Biochemist: The target is a MIP18 family-like domain-containing protein from Schistosomatidae, possibly just one domain of it.

Target sequence: MLENLNPTLHAPTKPRLNKPSVNLNDFNWDGEREPINAAEIFDHIRDIQDPEHPHSLEVLGVLNDEWIHVNDEESWVCVEYSPTIPGCSMATLIGLAIKVKLIRSLPRRFKIEVKVKPGTHDTEDDINKQLADKERVAAALENPALVKLVNNCLTVPSD

Starting minibinder: SEEEMRRYHRDASAEVAHASKMSEKFEIFRRNLEKHGLAYLGPGPLDFLIAFAMFMAEFERRRRQ

Backbone model:
Amino acid sequence: MLENLNPTLHAPTKPRLNKPSVNLNDFNWDGEREPINAAEIFDHIRDIQDPEHPHSLEVLGVLNDEWIHVNDEESWVCVEYSPTIPGCSMATLIGLAIKVKLIRSLPRRFKIEVKVKPGTHDTEDDINKQLADKERVAAALENPALVKLVNNCLTVPSD
Amino acid sequence: SEEEMRRYHRDASAEVAHASKMSEKFEIFRRNLEKHGLAYLGPGPLDFLIAFAMFMAEFERRRRQ
Repeated sequence: MLENLNPTLHAPTKPRLNKPSVNLNDFNWDGEREPINAAEIFDHIRDIQDPEHPHSLEVLGVLNDEWIHVNDEESWVCVEYSPTIPGCSMATLIGLAIKVKLIRSLPRRFKIEVKVKPGTHDTEDDINKQLADKERVAAALENPALVKLVNNCLTVPSD
Repeated sequence: SEEEMRRYHRDASAEVAHASKMSEKFEIFRRNLEKHGLAYLGPGPLDFLIAFAMFMAEFERRRRQ
């Protein structure tokens, strides 16, 4: 069984009012449009629910705001995530859920990459190859059964 | 391979009915596909996930009959 029976839990970060822990590209004090930064990306995805455990991806250490890379001028974001164990059987679903959440949350101009953090999963190369294939991901998301699985991960108890 | 599909579906459905976790259901699905010789020629991780999702949708549909 490829289930992490005793996942390590990380102290959840309280909602941030103005604390991006990651970068110096905060433009909202002087920008006409407010640039999207890593802290905003993290806020969109931190509450995604793990498909196996009754915890968010933030609490399980699957997501960390330091692993989010944003270039607002190029309309590009890359999120790396770390499954709780190298043999996690749900790693692909987790990556797809992150990608779908960002597709639904960000302006259409954004190019979204979601990758398994290097060295954290036994089949990371295969997962990354398929998640990067925009046409294959788009075709997969036309499948109602798959969308239902993804939506279950995206259903949070509150805002 | 019609008989194998019936055995596969019966075996997988019976085991899945007793599983409570998504990863456990996915592993049951994967193991039964490997037993019937379908996985090694098969698609990558996203394709397996699609096939699993479709299996689960059919499993739930049949339980309602």

How does this 65-residue design sit?

Structural biologist: Nothing here is measured; structures and outcomes alike are computed. On binder helix 3, Pro45, Leu46, Leu49, Ile50, Phe52 and Ala53 cover a largely hydrophobic target surface that includes Thr92, Leu93, Val137, Ala140, Leu146 and Leu149. Binder Asp47 and Glu60 pair with target Arg136 and Lys148. From helix 2, Met22 and Phe26 meet target Met90, and Ser23 meets target Glu52.

Biochemist: The first round makes Glu24Ile, Phe26Tyr and Glu27Asn in the binder's helix 2. Only Phe26 has steady contacts, with target Ser89 and Met90. What is the impact on binding?

Structural biologist: Strongly negative, the prediction says, with no reliable pose. A hydroxyl may be awkward beside target Met90, but the mutations cannot be separated.

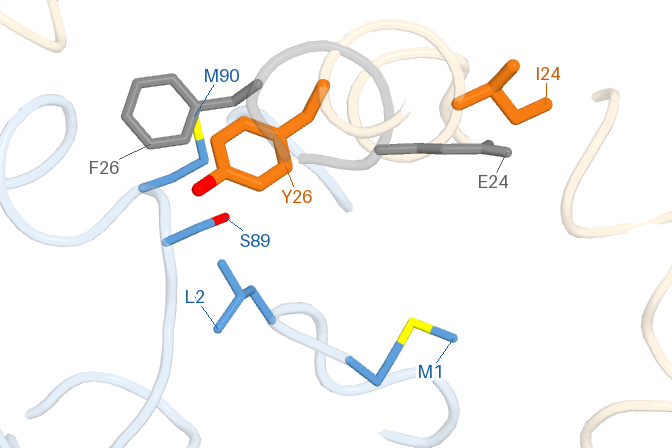
Phe26Tyr and Glu24Ile with target Leu2, Ser89 and Met90; old side chains are gray, new ones orange and target residues blue. Throughout, dashed lines are the polar contacts of just the one model drawn; the discussion ignores those that don't recur across predictions.

Biochemist: Would Leu49Ser be preferred over the start? That leucine rests on target Thr92, Leu93 and Leu146.

Structural biologist: No, the start is predicted to bind far better. The variant finds no convincing position, probably because small, polar serine leaves a greasy patch uncovered.

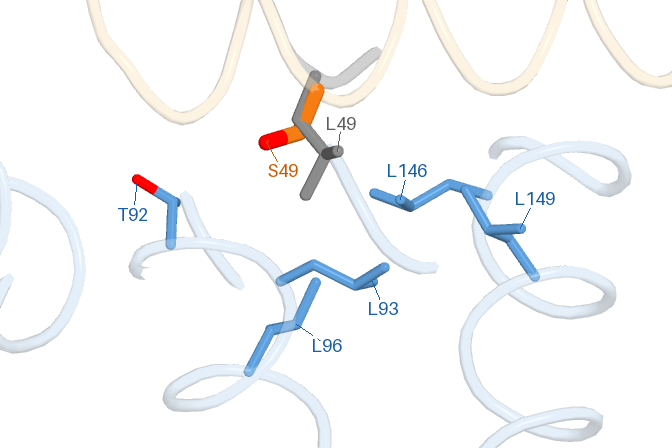
Leu49Ser with target Thr92, Leu93 and Leu146.

Biochemist: Next come Phe26Met, Asp47Ser and Ile50Leu. Asp47 hydrogen-bonds to target Gln130 and forms a salt bridge with Arg136, while Ile50 touches target Ala140. Stronger or weaker?

Structural biologist: Much weaker in the model, with uncertain placement. Serine cannot make the salt bridge, though any of these mutations could contribute.

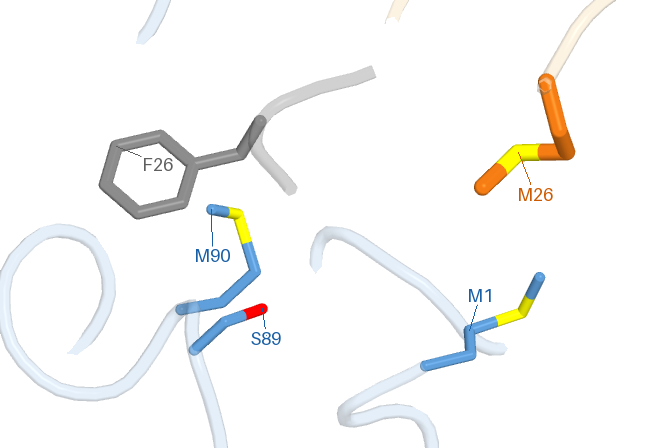
Phe26Met, overlaid on the earlier pose, with target Ser89 and Met90.

Biochemist: With Glu24Tyr, Phe26Ile and Asp47Trp at positions we have already met, should we expect improvement?

Structural biologist: No, expect a steep decline, with no dependable docking. Losing the ring at 26 or trading the charge at 47 for bulk could each explain it.

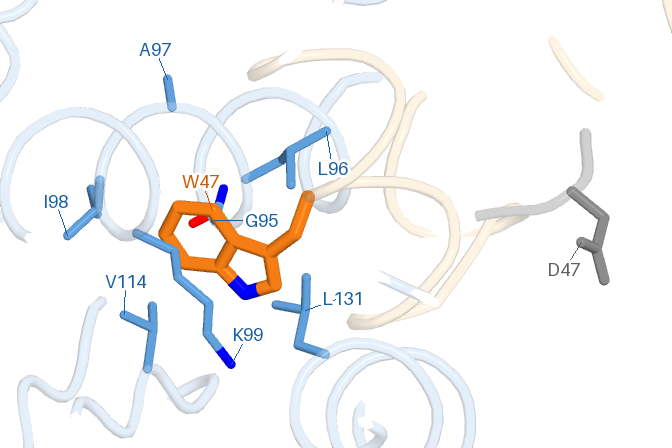
Asp47Trp, overlaid on the earlier pose, with target Leu96, Lys99 and Leu131.

Biochemist: Asp47Ala alone removes the side chain that meets target Gln130 and Arg136. Keep or toss?

Structural biologist: Toss; predicted binding worsens sharply and the pose becomes uncertain. This isolates Asp47, and suggests its carboxylate anchors the binder at the edge of the hydrophobic patch.

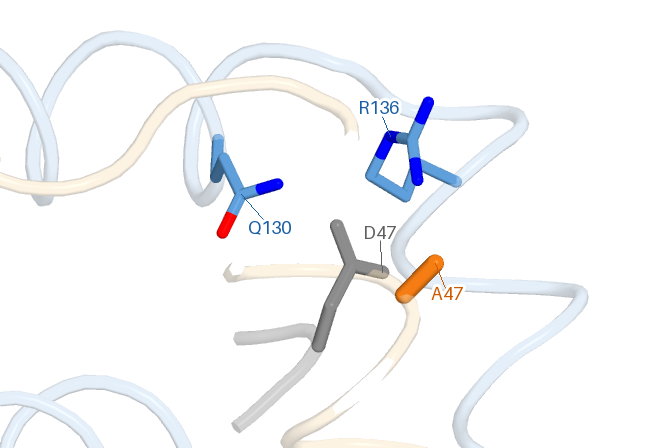
Asp47Ala, overlaid on the earlier pose, with target Gln130 and Arg136.

Biochemist: What is the effect of Ser23Gln, Phe26Leu and Met54Trp? Ser23 hydrogen-bonds to target Glu52, Phe26 lies on target Met90, and Met54 on target Asn143.

Structural biologist: Very negative, as computed, with no trustworthy arrangement. Glutamine and tryptophan may crowd their sites, and leucine lacks the ring, but the blame cannot be assigned.

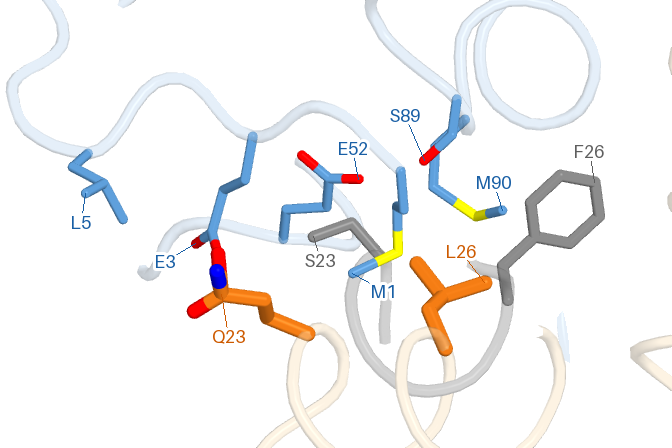
Ser23Gln and Phe26Leu with target Glu52, Ser89 and Met90.

Biochemist: Would Lys21Arg with Gly42Ala beat the start? Both are in loops; Lys21 grazes target Glu3 and Glu52, and Gly42 has no steady contact.

Structural biologist: Yes, it is predicted to bind better and becomes the best design so far. Arg21 forms a salt bridge with target Glu3, while Ala42 stays clear. Binder Arg64 also comes near target Lys148, a like charge. Arginine's broad charged group plausibly suits the acidic patch, but neither mutation is isolated.

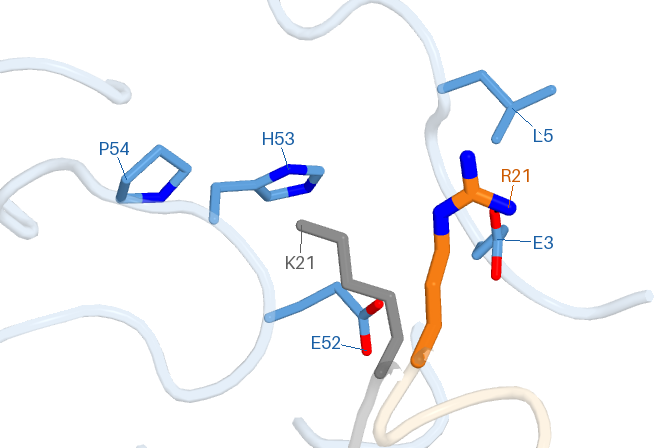
Lys21Arg with target Glu3 and Glu52.

Biochemist: Pro43Ala changes a loop residue with no lasting target contact. Stronger or weaker?

Structural biologist: Neither; predicted binding is comparable, so proline stays. Ala43 brushes target Gln130 and binder Leu46 picks up target Thr92, apparently adding little.

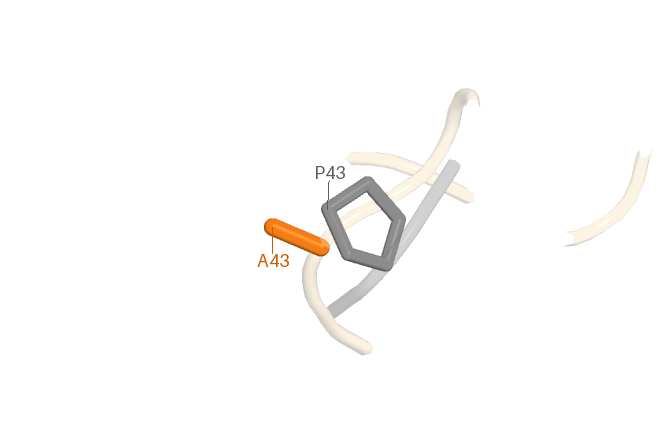
Pro43Ala, with no target residue close enough to draw.

Biochemist: Should we expect improvement from Tyr40His, another loop position without a steady contact?

Structural biologist: No, expect no meaningful change, and it is not adopted. Histidine stays off the target too, which probably explains the indifference.

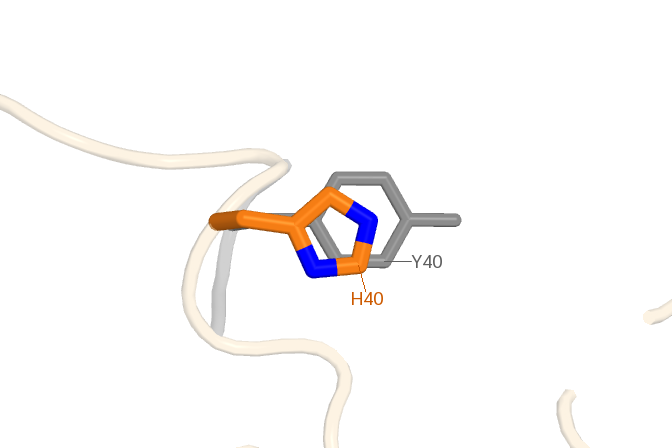
Tyr40His, with no target residue in drawing range.

Biochemist: Tyr8Met is in helix 1, where the tyrosine has no steady target contact. Keep or toss?

Structural biologist: Keep; predicted binding improves, making this the best design so far. Met8 does not engage the target either, so contacts do not explain the gain.

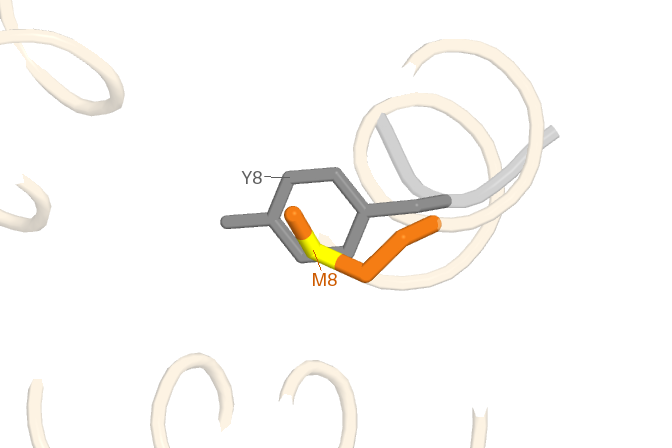
Tyr8Met, with no target residue near enough to show.

Biochemist: Glu4Arg reverses a charge on the same helix, also off the interface. What is its impact?

Structural biologist: Severely negative in the prediction, with no credible pose. Contacts offer no explanation, though an acid near a helix's start often stabilizes it.

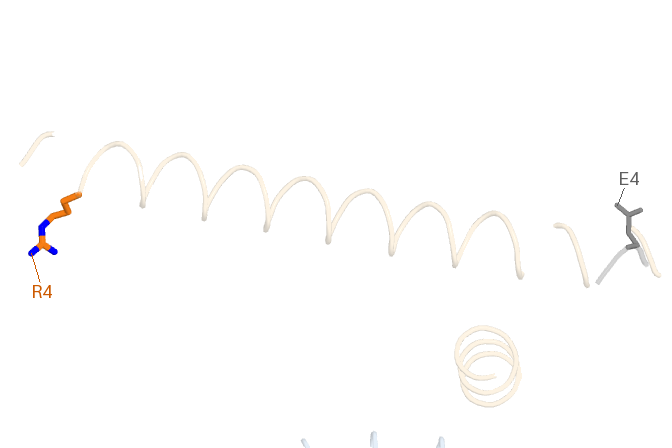
Glu4Arg, overlaid on the earlier pose, with no target residue in range.

Biochemist: Would Glu27Tyr be preferred over the best design so far, in which Glu27 leans on target Leu2?

Structural biologist: No, the glutamate version is predicted to bind far better. The variant has no clear placement; perhaps the ring is too bulky, or the acid matters.

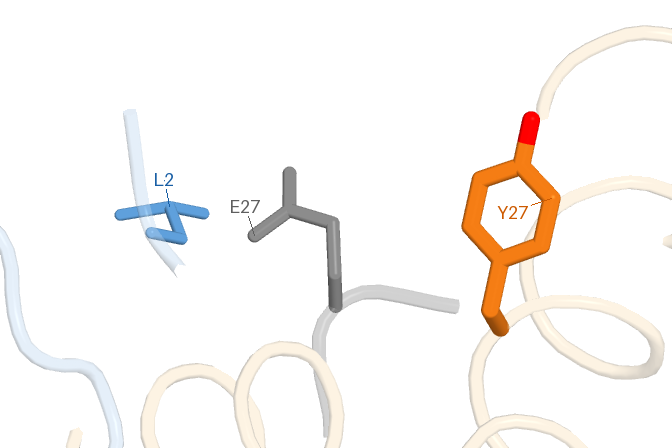
Glu27Tyr, overlaid on the earlier pose, with target Leu2.

Biochemist: Phe26Arg puts a charge where the ring covers target Ser89 and Met90. Stronger or weaker?

Structural biologist: Weaker, by prediction. Arg26 still touches both and hydrogen-bonds to the backbone of target Ser89, but binder Arg21 loses its salt bridge to target Glu3, and Ser23 its hydrogen bond to that residue. Phenylalanine may seat this whole stretch better.

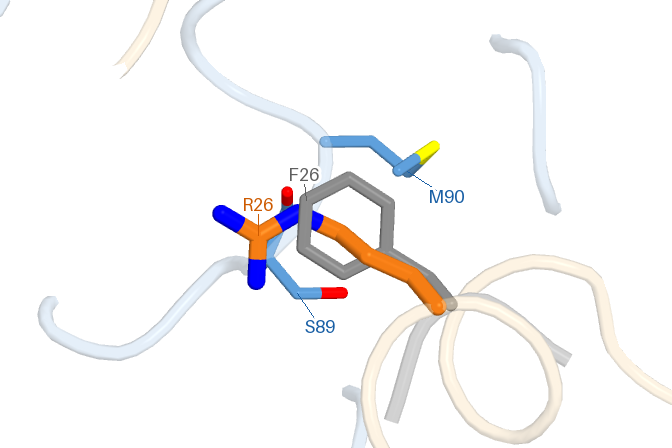
Phe26Arg with target Ser89 and Met90.

Biochemist: Should we expect improvement from Glu27Asp with Ala57His? Glu27 contacts target Leu2, and Ala57, on helix 3, just reaches target Ala145.

Structural biologist: No, expect about the same binding, so neither is retained. Asp27 keeps the contact with target Leu2, and His57 rests against target Ala145. A shorter acid seems tolerable at 27, unless the mutations offset each other.

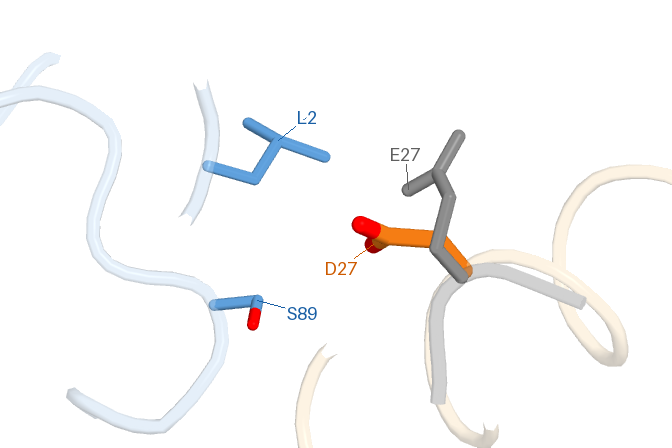
Glu27Asp with target Leu2 and Ser89.

Biochemist: Leu46Gly with Met54Ile: keep or toss? Leu46 nestles against target Gln130, Arg136, Val137 and Ala140, its backbone hydrogen-bonded to Gln130. Met54 touches target Asn143.

Structural biologist: Toss; modelled binding falls steeply, with no secure pose. Glycine would empty that site and could loosen the helix, though Met54Ile may share responsibility.

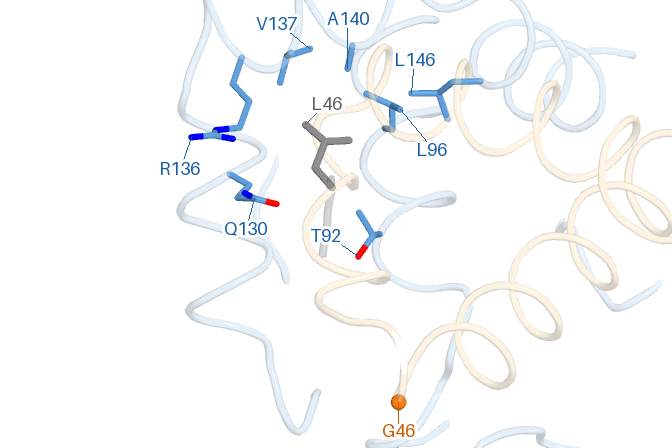
Leu46Gly, overlaid on the earlier pose, with target Gln130, Arg136, Val137 and Ala140.

Biochemist: What impact do Arg21Lys and Asp47Ser have? The current residues form salt bridges with target Glu3 and Arg136, respectively.

Structural biologist: Heavily negative, in the model, and docking is unresolved. The starting design docks with lysine at 21, so losing Asp47 is the likelier cause, consistent with Asp47Ala.

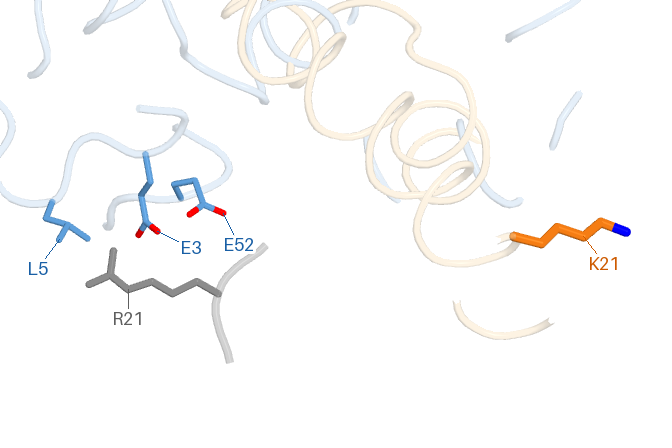
Arg21Lys, overlaid on the earlier pose, with target Glu3 and Glu52.

Biochemist: Would Phe29Val, Tyr40His and Leu46Ile be preferred over the best design so far? Only Leu46 holds steady contacts, at the site around target Gln130 and Val137.

Structural biologist: Yes, better binding is predicted, and all three carry forward. Ile46 keeps the backbone hydrogen bond and now sits against target Gln130 and Leu131, while Val29 and His40 stay off the target. Binder Met22 gains target Leu149, and Leu49 loses target Leu146. Tyr40His alone is neutral, so repacking from position 46 or 29 seems the likelier source.

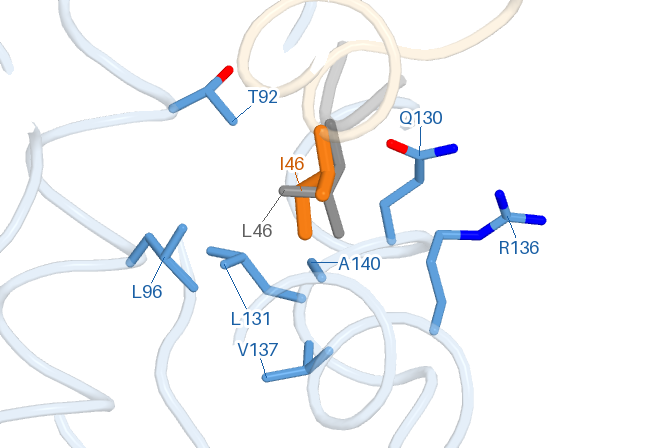
Leu46Ile with target Gln130, Leu131 and Val137.

Biochemist: Ile46Tyr replaces that side chain beside target Gln130 and Leu131. Stronger or weaker?

Structural biologist: Far weaker, as predicted, with no settled pose. A site that accepts leucine and isoleucine probably cannot fit a large, hydroxyl-bearing ring.

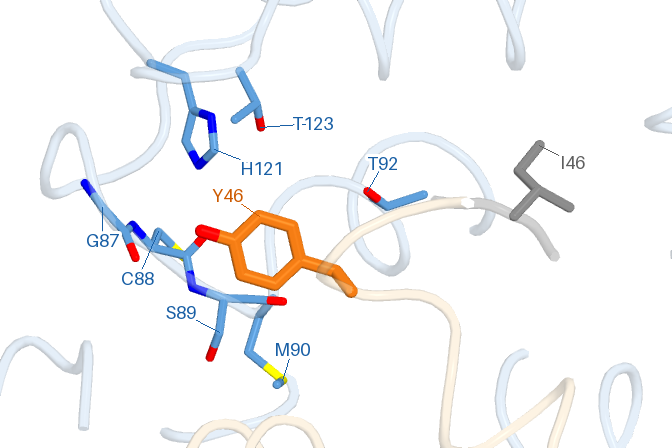
Ile46Tyr, overlaid on the earlier pose, with target Ser89, Met90 and Thr92.

Biochemist: Which design is best overall?

Structural biologist: The one carrying Tyr8Met, Lys21Arg, Phe29Val, Tyr40His, Gly42Ala and Leu46Ile. It is predicted to bind far better than the start, with a confidently modelled interface.

Final sequence: SEEEMRRMHRDASAEVAHASRMSEKFEIVRRNLEKHGLAHLAPGPIDFLIAFAMFMAEFERRRRQ

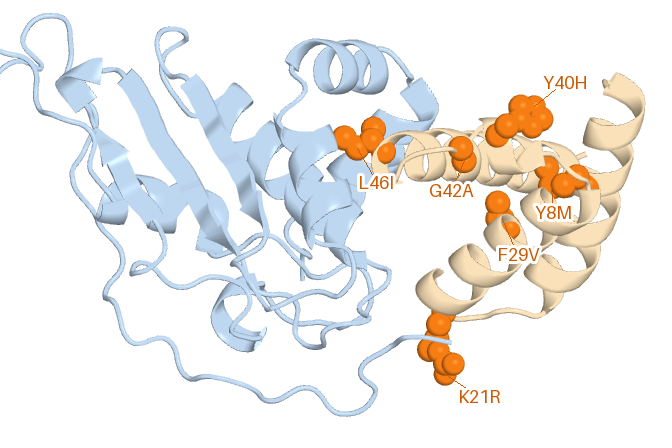
The final complex, with the target pale blue, the binder pale orange and side chains that differ from the start as orange spheres.

Biochemist: So what does this target want from a binder?

Structural biologist: The predictions favor a hydrophobic face with charged anchors at its edges. On binder helix 3, that means a medium aliphatic side chain at 46 beside target Gln130, aspartate at 47 for target Gln130 and Arg136, and leucine at 49 over target Thr92 and Leu93. Binder Pro45, Ile50, Phe52, Ala53 and Glu60 complete that face, though none is tested alone. Around helix 2, they favor phenylalanine at 26 against target Met90, an acid at 27, and probably Arg21 and Ser23 facing target Glu3 and Glu52.

They disfavor removing the acid at 47, a small polar residue at 49, tyrosine at 27 or 46, and arginine at 26. Positions off the interface also need care, since the predictions favor methionine over tyrosine at 8 and strongly prefer glutamate to arginine at 4.